# Recognition of a VOC domain protein by a nanobody

The target is a VOC domain-containing protein from Actinomycetota. The site is formed by two helices and adjoining loops, where small and aliphatic residues lie among charged side chains.

Target sequence: MPRTIFVDLPVEDLDASRAFSTALGSSVDPRCSDDSAACVVVDETICVMLLTRARSSDSITGEVGDPGATEVISALSASSREEVGDLLARALGADGQPWRPVMDEDSVYGASVQEPDGHVWEFFVMGAPVMEAPAT

Starting nanobody, numbered sequentially along the chain: EVQLVESGGGLVQPGGSLRLSCAASGRTNSVDYYGWFRQAPGQEREFVALISTDGGRTDYSDSAKGRFTISRDNAKNTVYLQMNSLKPEDTGVYFCAAFNLGGDRSVYWGQGTQVTVSS

Structures and binding outcomes alike are computed estimates, and none has been measured.

At the outset, binder Phe99, Leu101 and Val107 in CDR3 cover a nonpolar patch around target Ala89 and Leu92. Binder Tyr33 in CDR1, with Arg57 and Asp59 in CDR2, meets the charged target residues Glu82, Asp86 and Arg90. Each variant is made from, and compared with, the best design so far, called the working design.

## 1. Binder positions 54, 100 and 105

Following substitution of aspartate 54 to glycine, asparagine 100 to arginine and arginine 105 to glutamine, the complex shows improved predicted binding. Binder Gln105 still rests on target Pro98 but gives up a hydrogen bond to the backbone of target Arg100. The other two positions make no lasting contact, so the gain is unexplained. All three substitutions carry forward.

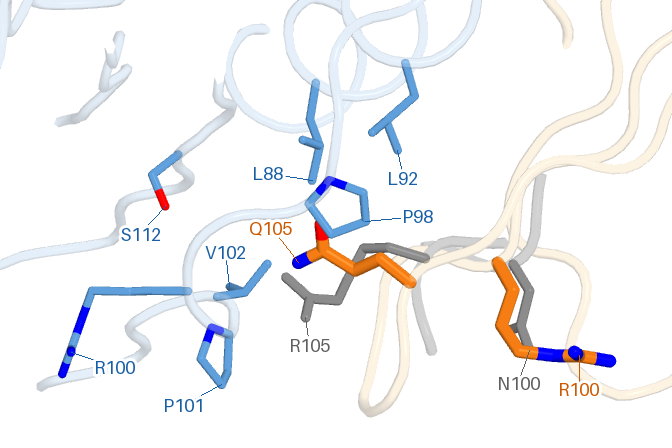
Arginine 105 to glutamine and asparagine 100 to arginine, with old side chains gray, new ones orange, and target residues including Pro98 and Arg100 blue. Here and below, any dashes link polar atoms that lie close in one sampled model; the description keeps to bonds found in a majority of the models.

## 2. Binder positions 100, 102 and 105

Introducing arginine 100 to asparagine, glycine 102 to valine and glutamine 105 to arginine is predicted to lower binding sharply. Binder Arg105 recovers its hydrogen bond and also reaches target Pro101, while binder Asn100 and Val102 have no stable partner. The contacts do not account for the loss, and the working design stands.

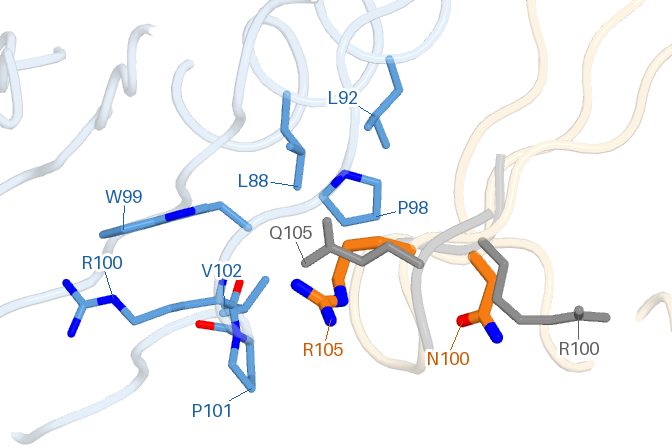
Glutamine 105 to arginine and arginine 100 to asparagine, with target Pro98, Arg100 and Pro101.

## 3. Binder positions 33, 57 and 99

The verdict on tyrosine 33 to histidine, arginine 57 to lysine and phenylalanine 99 to tryptophan is much poorer predicted binding. No reliable pose emerges. Histidine may miss the tyrosine's hydrogen bonds to target Asp86, and tryptophan may crowd target Ala89 and Gly93.

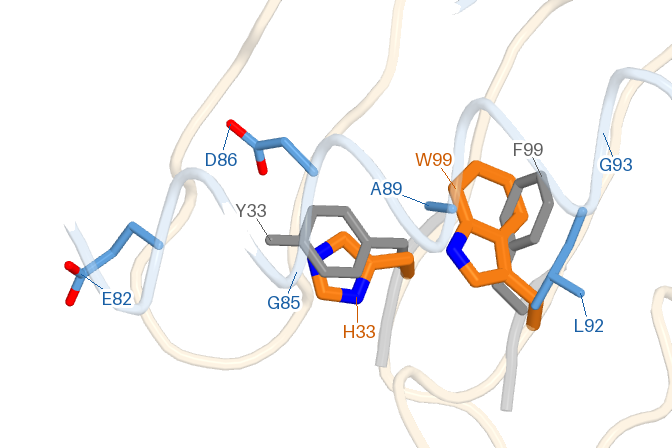
Tyrosine 33 to histidine and phenylalanine 99 to tryptophan, overlaid on the earlier pose, with target Asp86, Ala89 and Gly93.

## 4. Binder positions 57, 59 and 105

In short, arginine 57 to aspartate, aspartate 59 to tryptophan and glutamine 105 to methionine give far worse modelled binding. The nanobody docks differently, with Trp59 against target Gly85, Leu88 and Val102, and Met105 against target Gln97 and Trp99. Position 57 leaves target Glu82, and position 59 loses its salt bridge to target Arg90, which suggests that these contacts help orient the binder.

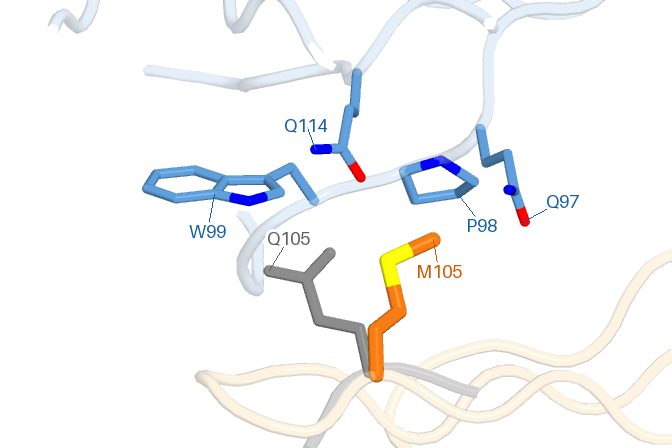
Glutamine 105 to methionine, with the old binder overlaid on the new pose near target Gln97 and Trp99.

## 5. Binder positions 50, 99 and 107

The variant with leucine 50 to glycine, phenylalanine 99 to leucine and valine 107 to proline is expected to bind far less tightly than the working design. Its placement is uncertain. Glycine removes the side chain that lay against target Asp86 and Ala89, and proline may distort CDR3 beside target Leu92.

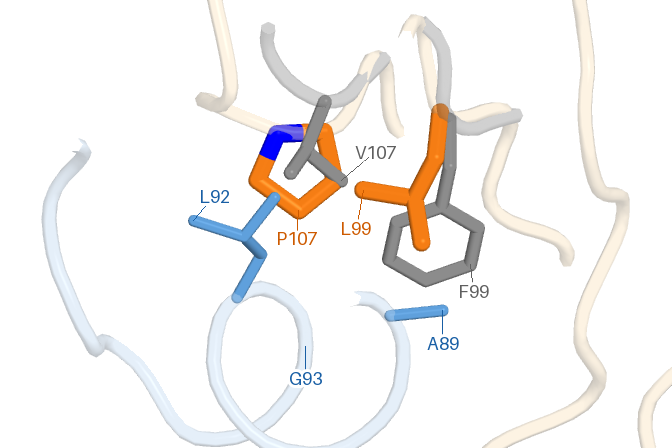
Phenylalanine 99 to leucine and valine 107 to proline, overlaid on the earlier pose, with target Ala89, Leu92 and Gly93.

## 6. Binder positions 30, 52 and 99

Following substitution of serine 30 to isoleucine, serine 52 to asparagine and phenylalanine 99 to isoleucine, predicted binding improves. Binder Ile99 keeps target Ala89 and Leu92 but releases Gly93. Binder Leu50, Asp59 and Leu101 gain packing against target Arg90, Asp86 and Ala89, respectively.

The smaller side chain may let its neighbors settle onto the helix, although positions 30 and 52, which make no lasting contact, could contribute indirectly. This variant becomes the working design.

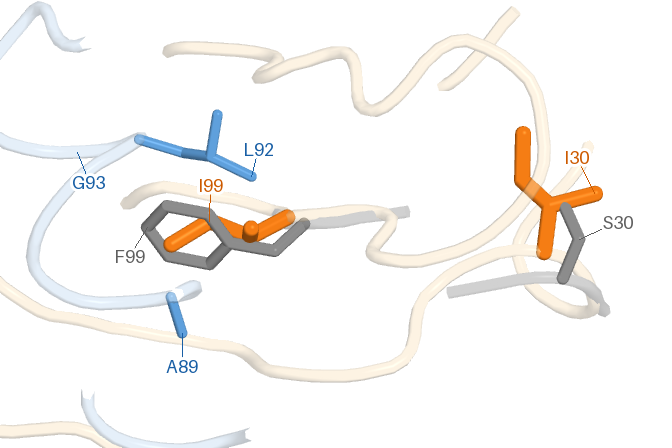
Phenylalanine 99 to isoleucine and serine 30 to isoleucine, with target Ala89, Leu92 and Gly93.

## 7. Binder positions 59, 101 and 107

Introducing aspartate 59 to glycine, leucine 101 to glycine and valine 107 to isoleucine is predicted to weaken binding greatly. No dependable complex is found. The glycines remove both the salt bridge to target Arg90 and the nonpolar cover over target Gly85, Leu88 and Ala89, and either loss could be responsible.

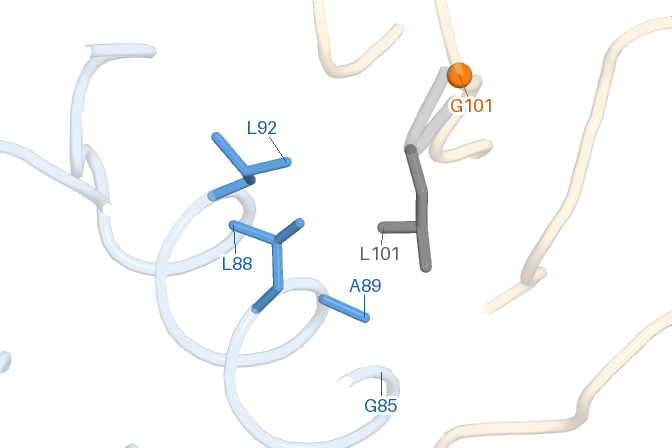
Leucine 101 to glycine, overlaid on the earlier pose, with target Gly85, Leu88 and Ala89.

## 8. Binder positions 57, 59 and 101

The net result of arginine 57 to tyrosine, aspartate 59 to leucine and leucine 101 to tyrosine is much poorer computed binding. The pose is unresolved. Neutral side chains cannot reproduce the salt bridges to target Asp86 and Arg90, and a ring at position 101 may fit poorly against the helix.

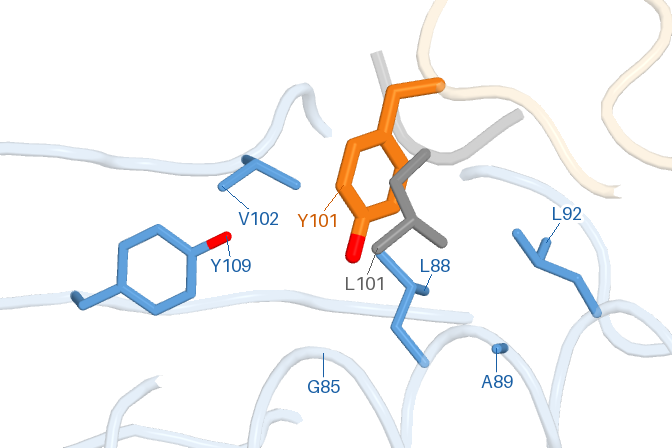
Leucine 101 to tyrosine, overlaid on the earlier pose, with target Gly85, Leu88 and Ala89.

## 9. Binder positions 59, 105 and 107

In brief, aspartate 59 to tyrosine, glutamine 105 to isoleucine and valine 107 to tryptophan give far worse predicted binding. The binder has no convincing placement. Target Arg90 is deprived of its acidic partner, and tryptophan may be too large for valine's place beside target Leu92.

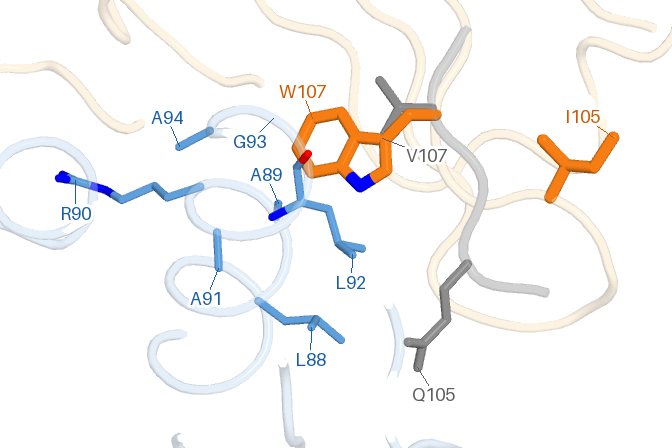
Glutamine 105 to isoleucine and valine 107 to tryptophan, overlaid on the earlier pose, with target Leu88 through Ala94.

## 10. Binder positions 54, 99 and 106

The variant with glycine 54 to aspartate, isoleucine 99 to valine and serine 106 to valine is expected to bind less tightly than the working design. Binder Val99, one carbon smaller, still touches target Ala89, but both it and binder Gln105 lose target Leu92. Positions 54 and 106 remain without stable contacts, so thinner packing around that leucine is a plausible cause.

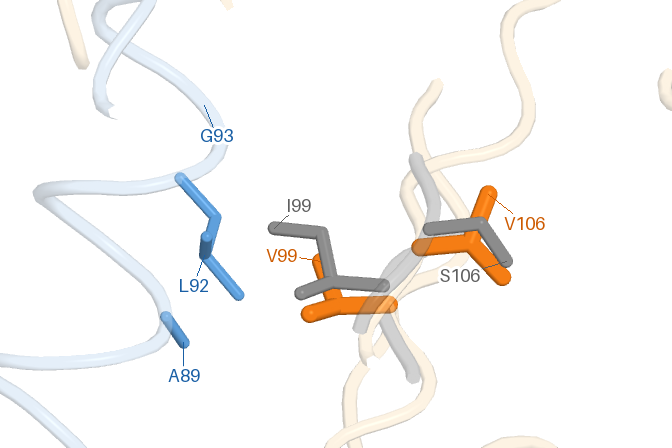
Isoleucine 99 to valine and serine 106 to valine, with target Ala89, Leu92 and Gly93.

## 11. Binder positions 33, 59 and 107

Following substitution of tyrosine 33 to arginine, aspartate 59 to asparagine and valine 107 to isoleucine, the modelled complex shows impaired binding. Binder Arg33 forms a salt bridge to target Asp86 but lacks the ring's packing on target Gly85 and Ala89. Binder Asn59 holds target Arg90 by a hydrogen bond in place of a salt bridge. Binder Ile107 keeps target Leu92, while Ile99 and Gln105 lose it. The new charge pair apparently cannot repay these losses.

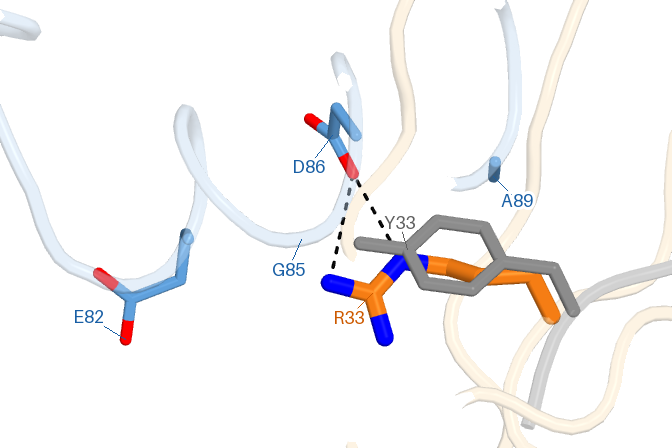
Tyrosine 33 to arginine, with target Gly85, Asp86 and Ala89.

## 12. Binder positions 33, 50 and 59

Introducing tyrosine 33 to tryptophan, leucine 50 to alanine and aspartate 59 to glutamate is predicted to reduce binding severely. No trustworthy pose results. Aromatic, aliphatic and acidic character are all preserved, which suggests that side-chain size and shape also matter around target Asp86, Ala89 and Arg90.

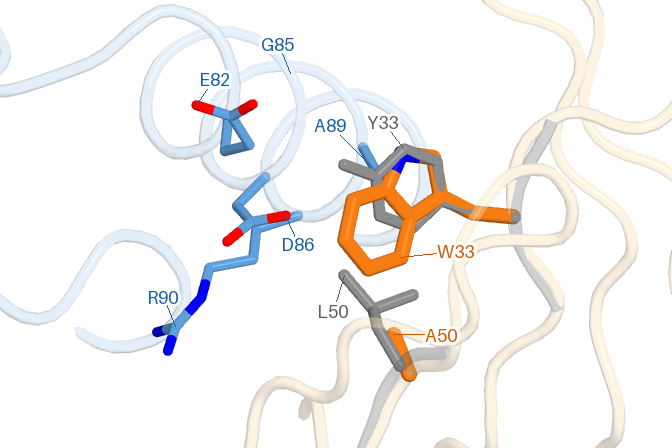
Tyrosine 33 to tryptophan and leucine 50 to alanine, overlaid on the earlier pose, with target Asp86, Ala89 and Arg90.

## 13. Binder positions 99, 100 and 105

The verdict on isoleucine 99 to leucine, arginine 100 to asparagine and glutamine 105 to methionine is poorer predicted binding. Binder Leu99 keeps the same partners, and Met105 adds target Leu88 and Val102. However, position 100 no longer grazes target Leu92, binder Asp59 and Leu101 lose some packing, and binder Glu44 approaches the like-charged target Asp95. These scattered costs may outweigh the local gain.

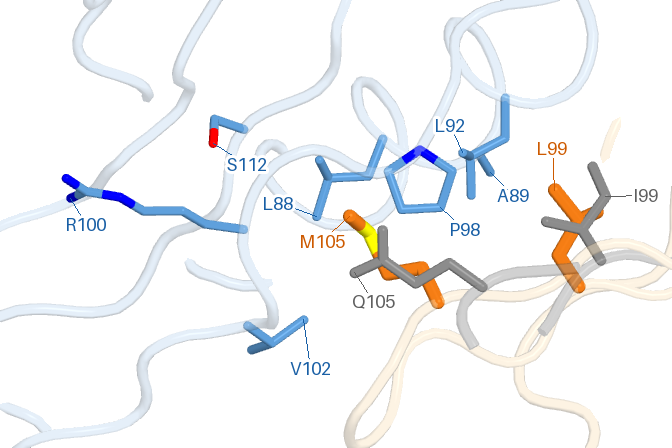
Glutamine 105 to methionine and isoleucine 99 to leucine, with target Leu88, Leu92, Pro98 and Val102.

## 14. Binder positions 33, 59 and 105

In short, tyrosine 33 to valine, aspartate 59 to tyrosine and glutamine 105 to isoleucine give much weaker computed binding. The docking is indeterminate, perhaps because the hydrogen bonds to target Asp86 and the salt bridge to target Arg90 are removed together.

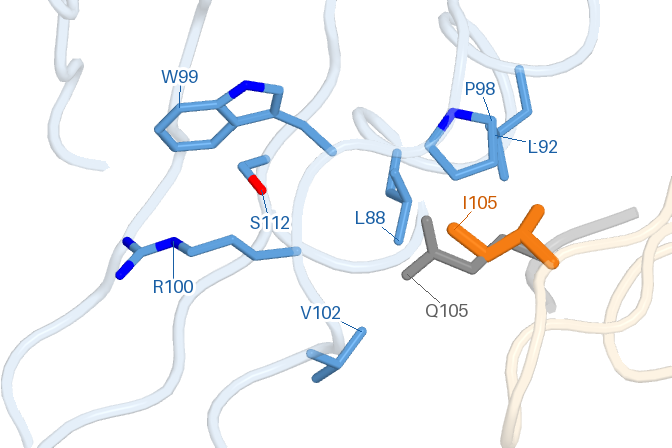
Glutamine 105 to isoleucine, overlaid on the earlier pose, with target Leu92 and Pro98.

## 15. Binder positions 33, 99 and 107

The variant with tyrosine 33 to arginine, isoleucine 99 to threonine and valine 107 to leucine is expected to bind far less tightly than the working design. It cannot be placed reliably. Besides the loss of the tyrosine ring, threonine would bring a hydroxyl against nonpolar target Ala89 and Leu92, probably at a cost in desolvation.

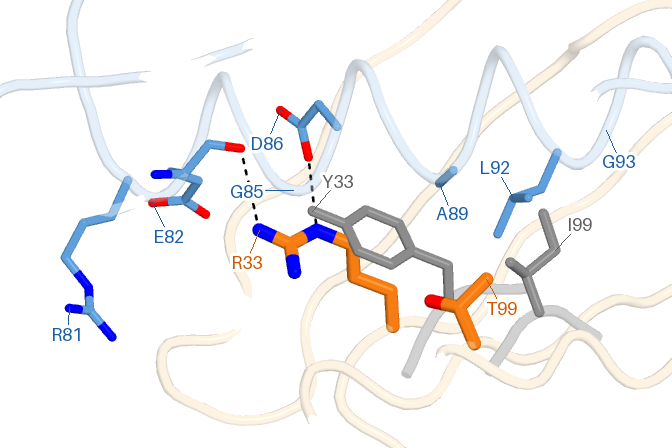
Tyrosine 33 to arginine and isoleucine 99 to threonine, with target Asp86, Ala89 and Leu92.

## 16. Binder positions 50, 57 and 59

Following substitution of leucine 50 to proline, arginine 57 to phenylalanine and aspartate 59 to tyrosine, predicted binding is severely impaired. No clear binding mode appears. Neither CDR2 salt bridge, to target Asp86 or Arg90, can form, and proline may disturb the supporting strand.

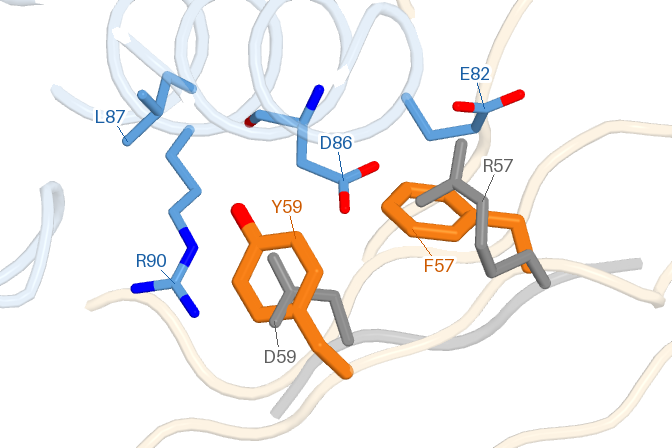
Aspartate 59 to tyrosine and arginine 57 to phenylalanine, overlaid on the earlier pose, with target Glu82, Asp86 and Arg90.

## 17. Binder positions 99, 101 and 107

Introducing isoleucine 99 to threonine, leucine 101 to methionine and valine 107 to leucine is predicted to lower binding greatly. The pose is uncertain even though the binder's charged residues are unchanged, which suggests that close nonpolar fit around target Ala89 and Leu92 matters in its own right.

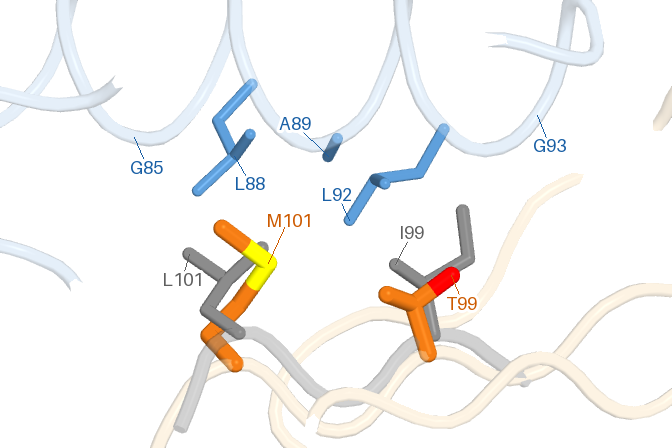
Leucine 101 to methionine and isoleucine 99 to threonine, overlaid on the earlier pose, with target Leu88, Ala89 and Leu92.

## What the target asks of a binder

The best design is variant 6, which includes the substitutions of variant 1. It is predicted to bind far better than the starting nanobody, and its interface is modelled with confidence.

Final sequence: EVQLVESGGGLVQPGGSLRLSCAASGRTNIVDYYGWFRQAPGQEREFVALINTGGGRTDYSDSAKGRFTISRDNAKNTVYLQMNSLKPEDTGVYFCAAIRLGGDQSVYWGQGTQVTVSS

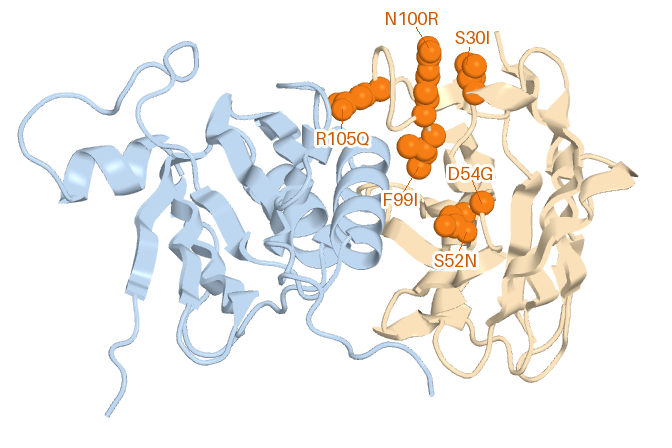
The final complex, with the target pale blue, the binder pale orange and side chains that differ from the start as orange spheres.

Because the substitutions come in threes, preferences at single positions are inferences. Along the charged part of the helix, the predictions favor binder Tyr33 for packing and hydrogen bonding to target Asp86, with binder Arg57 and Asp59 pairing with target Asp86 and Arg90. Binder Leu50 supplies nonpolar packing beside them.

Over target Ala89 and Leu92, they favor medium-sized aliphatic side chains, namely binder Ile99, Leu101 and Val107. Binder Gln105, favored in combination with Gly54 and Arg100, extends the contact to target Pro98. The framework also takes part, though these positions are untested: binder Phe37 and Trp109 lie on target Gly93, binder Phe47 meets target Ala23 and Arg90, and binder Arg45 pairs with target Asp95.

The predictions disfavor combinations that replace Tyr33, remove the CDR2 charges, or put glycine, proline, threonine or bulky rings at the aliphatic positions. Extra contacts at position 105 do not by themselves ensure better predicted binding.